Substitutions in a minibinder against a cyclophilin-like protein

The target was a cyclophilin-like domain-containing protein from Gammaproteobacteria. Its site comprised strands and loops bearing several aromatic residues and a run of three glycines. All structures and binding outcomes were computed predictions, not experimental measurements.

Target sequence: MKIIFDVDGQQIPATLEETPAGRAFADMLPLDLELIDFGGGVEKIADLPGSLPDETASKGVKPVAGDITYYAPWGNLAIFRKGFQHASGLVRLGQFDADFSAIDRSGPINITIESAD

Starting minibinder, 94 residues: SELREYLERQFEIMDELIEGFKELEDEVEDEELRRFARRERYRTKLARDIYYYVVYEDKDEDIEDVDEDVIDEIRQFIKDAKHRFREALKKANQ

Folding the sequences together gives this model.
């Protein structure tokens, strides 16, 4: 499933996984979100308007830069700027397909996420 | 150093908050408050582990070279978590 992150007119393509969580996230689109910093530059995070399926959350994931994830205990979107150790509670939704430097920076960022045609 | 001792104390405080939220989660009967305590325990644990990685395990960083913005973020996180913990305790005692 292809989606687009729009940051001040810069469009960044991403691909969602064909999982229950990925499909549920795609069904929420379009979204207007404010990404904020978390974890000393490791993550950009935003609240979501609803919960996603979290059956794999107990397994967790080992995130890498460019991963688009959901942190089930808090119900937030979590985009990883850097890799991190394996973390329980994370559900991978997808990953950026291209350079995401417009998001990979400090400070609050307003974004729009849309389905791609 | 003073910074090293300061940061060690901050991680100790986060560990104490995690245990405090766990105790609330285990002991309160109110379901909404129990869910709140569980959420705060998870968030504080994740934050603690990420901050620990950034401060001590990120390659080629001396603790004395840790970014002030990271230190400020840790301080603010703890301040907010302490506030939420105190509010939860007040509700648990009502």
């Amino acid at each position: 499933m292809k989606i687009i992150f729009d940051v001040d007119g810069q469009q960044i393509p991403a691909t969602l996984e064909e999982t229950p969580a990925g499909r549920a996230f795609a069904d929420m689109l379009p979204l207007d979100l404010e990404l904020i910093d978390f974890g000393g530059g490791v993550e950009k995070i935003a609240d979501l308007p609803g919960s996603l399926p979290d059956e794999t959350a107990s397994k967790g994931v080992k995130p890498v830069a460019g991963d688009i994830t959901y942190y089930a205990p808090w119900g937030n979107l979590a985009i990883f700027r850097k890799g991190f150790q394996h973390a329980s509670g994370l559900v991978r939704l997808g990953q950026f397909d291209a350079d995401f430097s417009a998001i990979d920076r400090s400070g609050p960022i307003n974004i729009t996420i849309e389905s791609a045609d | 150093s003073e910074l090293r001792e300061y940061l060690e104390r901050q991680f100790e405080i986060m560990d104490e908050l995690i245990e405090g939220f766990k105790e609330l989660e285990d002991e309160v009967e109110d379901e909404e408050l129990r869910r709140f305590a569980r959420r705060e325990r998870y968030r504080t644990k994740l934050a603690r582990d990420i901050y620990y990685y950034v401060v001590y395990e990120d390659k080629d960083e001396d603790i004395e070279d840790v970014d002030e913005d990271v230190i400020d973020e840790i301080r603010q996180f703890i301040k907010d978590a302490k506030h939420r913990f105190r509010e939860a305790l007040k509700k648990a005692n009502q």

The binder's second helix lay across target Phe38, Val42 and Tyr71 in the strands, and Pro73, Trp74 and Phe84 in the loops. Its third helix reached the target's glycine loop, Gly39 to Gly41. Each candidate carried one substitution in the template, the best design up to that point.

1. I50D replaced binder Ile50, which rested against target Phe38, Gly39, Val42 and Phe84. The candidate was predicted to underperform the template by a wide margin and was discarded. It could not be placed reliably on the target, probably because burying a carboxylate in this hydrophobic patch was costly.

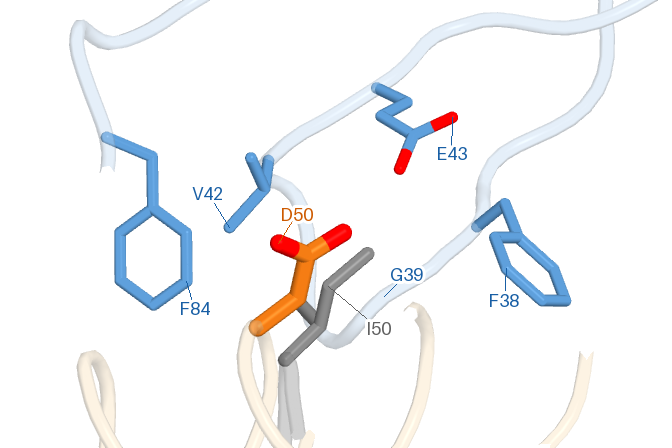
I50D, with the old side chain in gray, the new one in orange, and target Phe38, Gly39, Val42, Glu43 and Phe84 in blue. In every panel, a dashed line is a polar contact in that particular model; some don't hold up in repeat predictions, and the text doesn't count them.

2. I50L exchanged the same isoleucine, in the patch between target Phe38 and Phe84, for its isomer. The computed effect on binding was strongly favorable, and this candidate became the template. Leu50 kept the same partners, while binder Arg39 gained packing against target Trp74, and binder Tyr51 and Val54 against target Gly40. Branching farther from the backbone may have let the helix seat more closely.

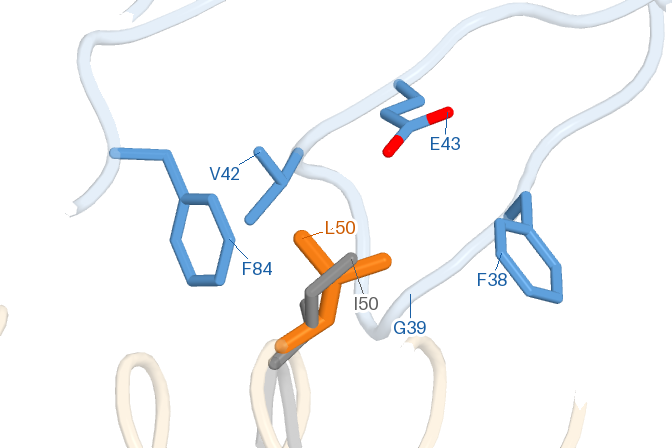
I50L with target Phe38, Gly39, Val42, Glu43 and Phe84.

3. L46F enlarged binder Leu46, which contacted target Phe38 and Tyr71. Affinity was predicted to fall, and the template was kept. Phe46 retained both contacts and also reached target Glu43, Ala87 and Leu90, but the rigid ring perhaps fitted the space less well.

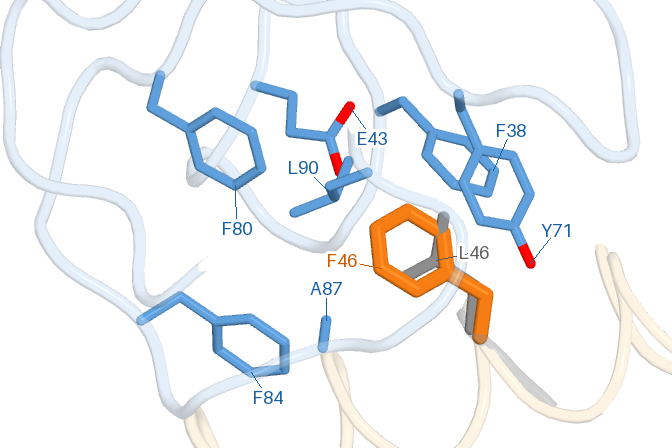
L46F with target Phe38, Glu43, Tyr71, Ala87 and Leu90.

4. R43F replaced binder Arg43, which lay against target Phe38 and Trp74. With it in place, the binder was expected to bind less well, so arginine stayed. Phe43 touched both rings, but binder Leu46 lost target Phe38, and the backbone of binder Arg39 lost its hydrogen bond to Trp74. Arginine may have supplied a cation–π interaction that phenylalanine could not.

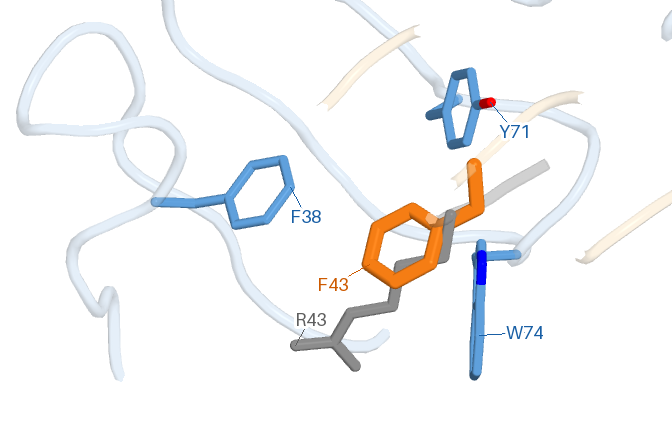
R43F with target Phe38, Tyr71 and Trp74.

5. L46A shortened binder Leu46 where it met target Phe38 and Tyr71. Modelled recognition of the target was poorer, and the candidate was dropped. Ala46 kept only Tyr71, and binder Tyr51 and Val54 lost target Gly40. Together with L46F, this suggested a space suited to a medium-sized side chain.

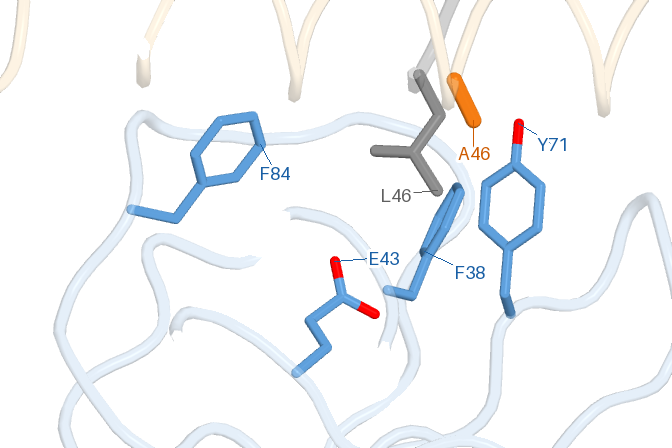
L46A with target Phe38, Glu43, Tyr71 and Phe84.

6. D49S removed the charge of binder Asp49, which only grazed target Phe84 and Gln85. The predicted interaction suffered, and aspartate was retained. Ser49 was equally peripheral, and binder Val70 gained a contact with target Gly40. The contacts did not explain the loss.

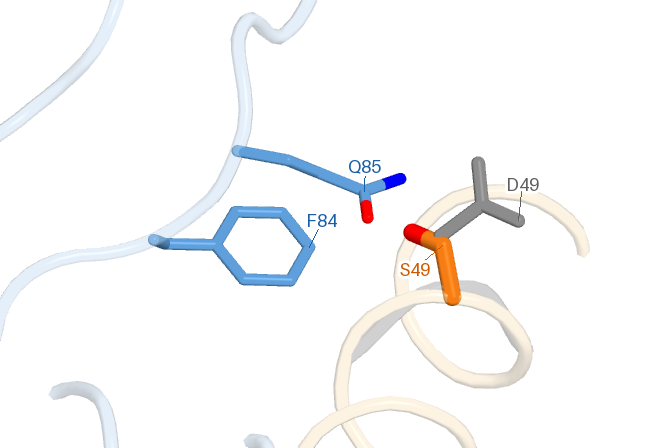
D49S with target Phe84 and Gln85.

7. Y53S removed the ring of binder Tyr53, which leaned on target Phe84. The candidate was predicted to perform much like the template and was not adopted. Ser53 still touched Phe84, as binder Leu46 now did too, suggesting that the tyrosine ring was dispensable.

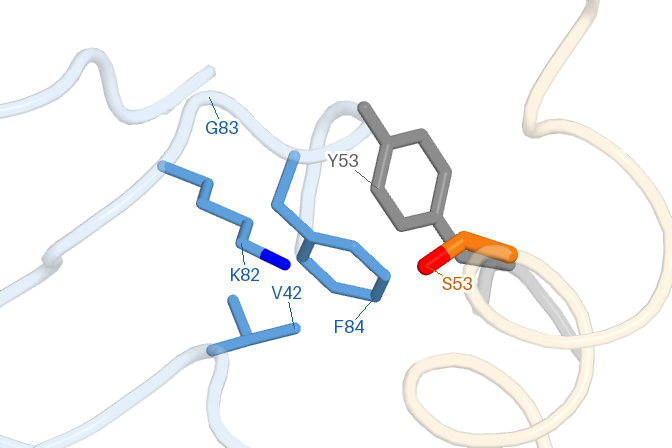
Y53S with target Val42, Lys82, Gly83 and Phe84.

8. V54W placed an indole at binder Val54, which contacted target Gly40. The computed effect on binding was strongly unfavorable, and valine stayed. Trp54 spread over target Gly40, Gly41, Val42 and Lys82. Other contacts formed nearby, but binder Arg39 and Tyr51 lost their packing against target Trp74 and Gly40, respectively. The added bulk may have shifted the helix.

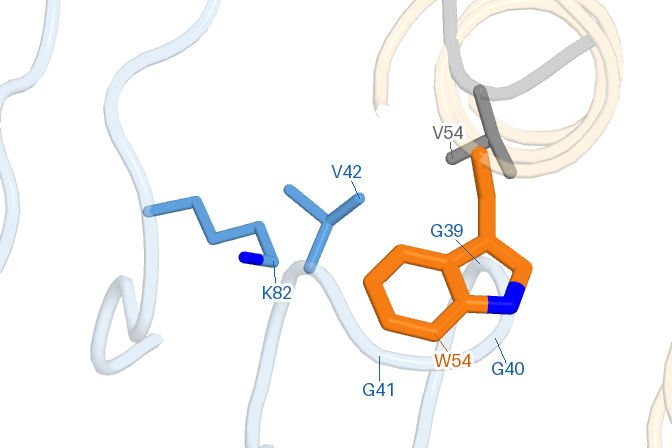
V54W with target Gly39 to Val42 and Lys82.

9. E40H replaced binder Glu40, which lay against target Trp74. Affinity was predicted to rise sharply, and this candidate, carrying I50L and E40H, became the template. His40 also contacted Trp74, and the hydrogen bond between binder Arg39 and Trp74 now used the target's backbone instead of the binder's. An imidazole probably suited the electron-rich indole better than a carboxylate had.

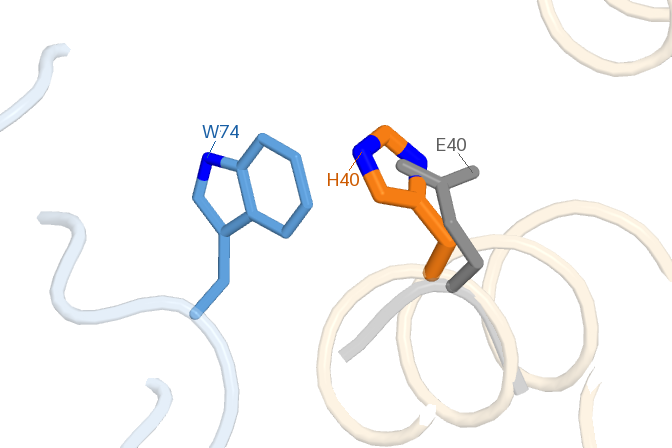
E40H with target Trp74.

10. L46F was applied to the new template, in which binder Leu46 still met target Phe38 and Tyr71. The resulting binder was expected to bind less well and was set aside. Phe46 touched target Glu43, Tyr71, Ala87 and Leu90 but lost Phe38, again suggesting a mismatch in shape.

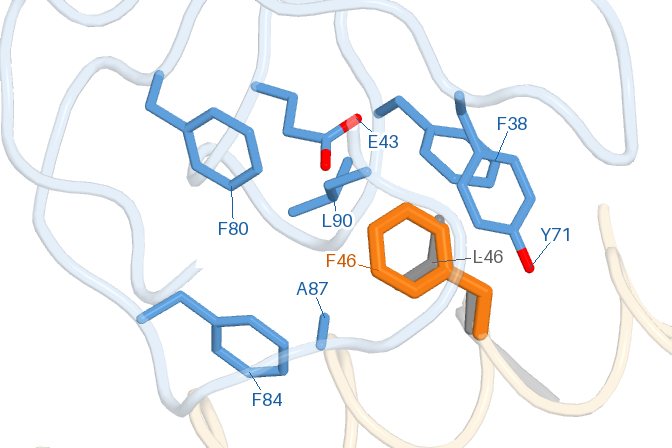
L46F with target Phe38, Glu43, Tyr71, Ala87 and Leu90.

11. R39K replaced binder Arg39, which rested on target Trp74 and hydrogen-bonded to its backbone. Modelled recognition remained essentially intact, and the template was unchanged. Lys39 kept the packing without the hydrogen bond, which therefore seemed to contribute little.

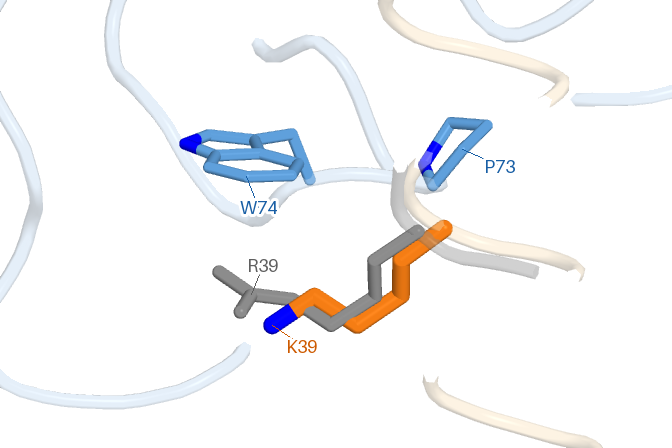
R39K with target Pro73 and Trp74.

12. R43F was repeated with His40 present, again replacing the binder arginine beside target Phe38 and Trp74. The predicted interaction suffered greatly, and the candidate was rejected. Phe43 kept both contacts, while binder Arg39 lost its hydrogen bond to the Trp74 backbone. Since R39K had tolerated that loss, the missing guanidinium at position 43 was the likelier cause.

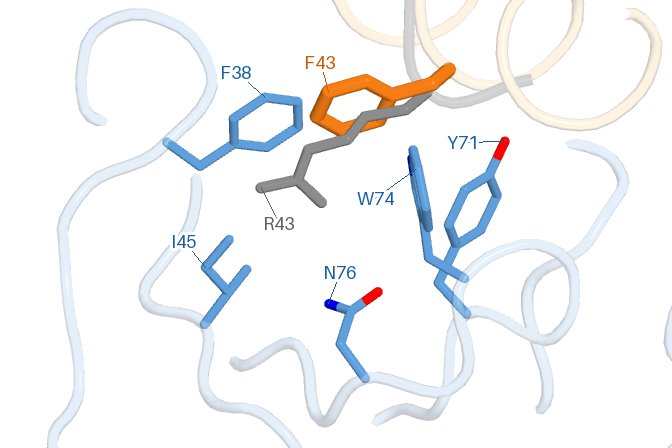
R43F with target Phe38, Ile45, Tyr71, Trp74 and Asn76.

13. R43V put a short, branched residue where binder Arg43 spanned target Phe38 and Trp74. The candidate was predicted to fall far short of the template and was discarded. Val43 reached only Trp74, and the hydrogen bond from binder Arg39 was again lost. Valine presumably lacked both the reach and the charge suited to these rings.

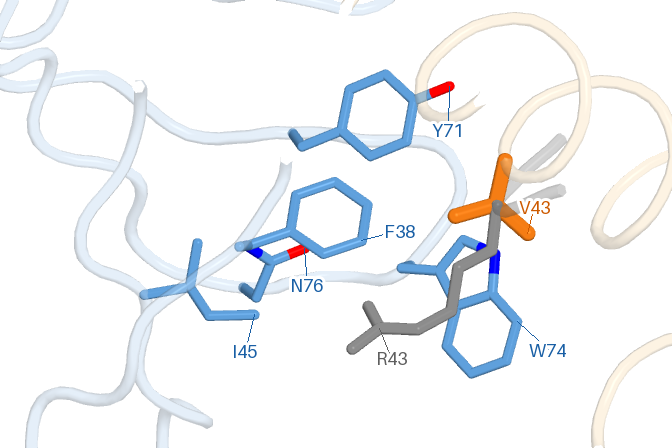
R43V with target Phe38, Ile45, Tyr71, Trp74 and Asn76.

14. L50I reverted binder Leu50, which by then contacted target Phe38, Gly39, Val42, Glu43 and Phe84. The computed effect was strongly unfavorable, and leucine was retained. Ile50 had the same partners, but binder Arg43 lost target Phe38 and binder Val54 lost target Gly40. This supported the inference that branching here influenced how the helix sat.

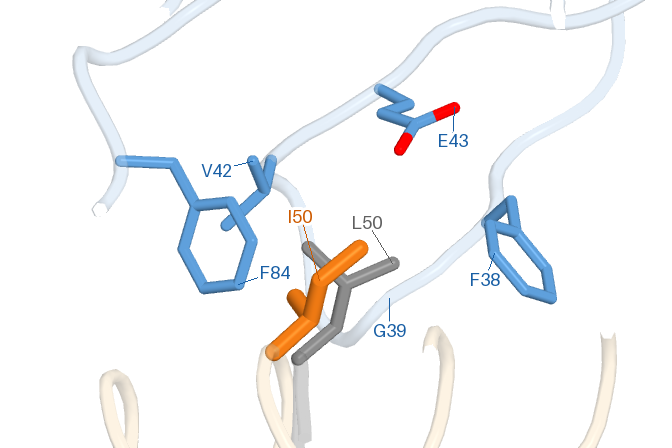
L50I with target Phe38, Gly39, Val42, Glu43 and Phe84.

15. V54E introduced a carboxylate at binder Val54, next to target Gly40. Affinity was predicted to fall, and the template stood. Glu54 hydrogen-bonded to the backbone of target Gly41 and Val42 and formed a salt bridge with target Lys82. However, binder Tyr51 lost Gly40, while binder Glu73 lost its hydrogen bond to target Gly39 and approached the like-charged target Asp37. These changes, with the cost of desolvating glutamate, may have outweighed the new bonds.

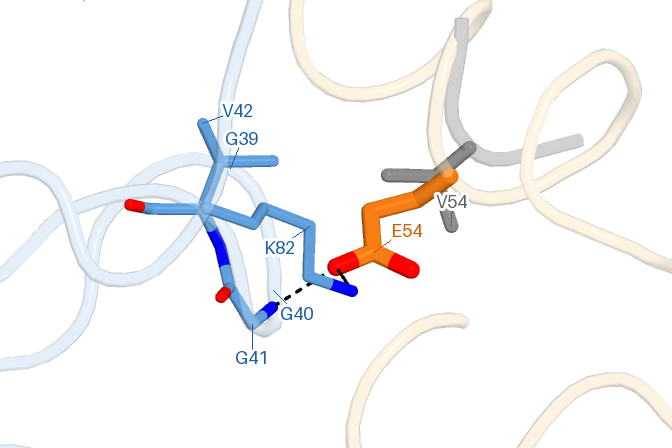
V54E with target Gly39 to Val42 and Lys82.

16. Y51K replaced binder Tyr51, which covered target Gly39 and Gly40. The binder was expected to bind far less well, and tyrosine was kept. No dependable bound arrangement emerged. Glycines leave their backbone exposed, and a flat ring probably matched that surface better than a flexible, charged chain.

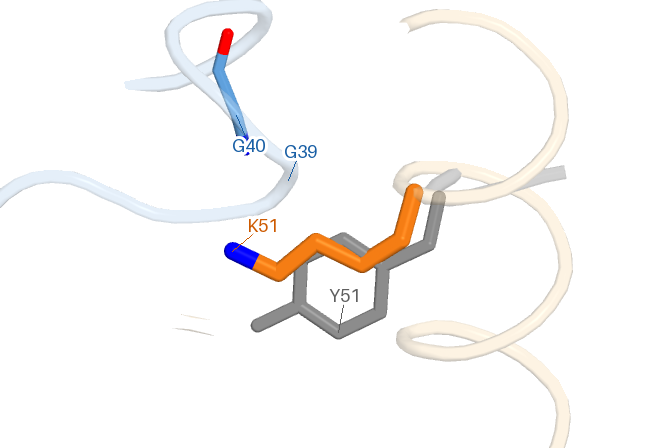
Y51K with target Gly39 and Gly40.

The best design overall was candidate 9, carrying I50L and E40H. It was predicted to bind far better than the starting design, and its interface was modelled with confidence.

Final sequence: SELREYLERQFEIMDELIEGFKELEDEVEDEELRRFARRHRYRTKLARDLYYYVVYEDKDEDIEDVDEDVIDEIRQFIKDAKHRFREALKKANQ

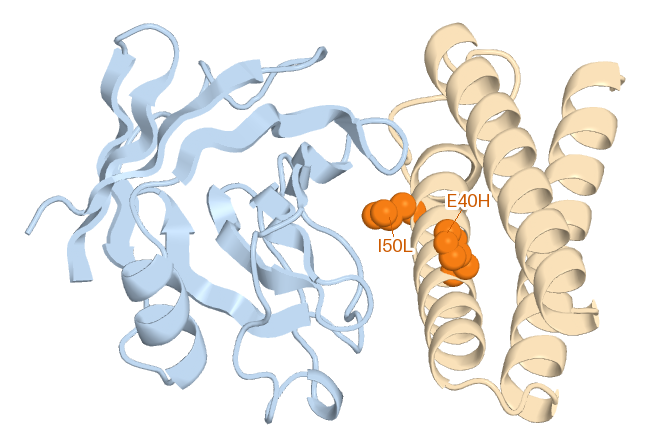
The final complex, with the target in pale blue, the binder in pale orange, and the E40H and I50L side chains as orange spheres.

The predictions favored a helix fitted closely to the target's aromatic residues and glycine loop. On the binder, this meant leucine at 50 between target Phe38, Val42 and Phe84, a medium-sized aliphatic residue at 46 against target Tyr71, and histidine rather than glutamate at 40 beside target Trp74. They also favored a long, cationic arginine at 43 across Phe38 and Trp74, with a flat tyrosine at 51 and a compact valine at 54 over the glycines. Binder Asp49 was preferred to serine for unclear reasons, whereas positions 39 and 53 tolerated lysine and serine, respectively. Polar contacts from binder Tyr42, Asp58 and Glu73 persisted in the final design, but these residues were never varied.

The changes to avoid, according to the predictions, were aspartate or isoleucine at 50, phenylalanine or alanine at 46, hydrophobic replacements at 43, lysine at 51, and bulk or negative charge at 54. Extra contacts alone did not raise predicted affinity, and both gains came from residues that met the same target partners with a different shape or chemistry.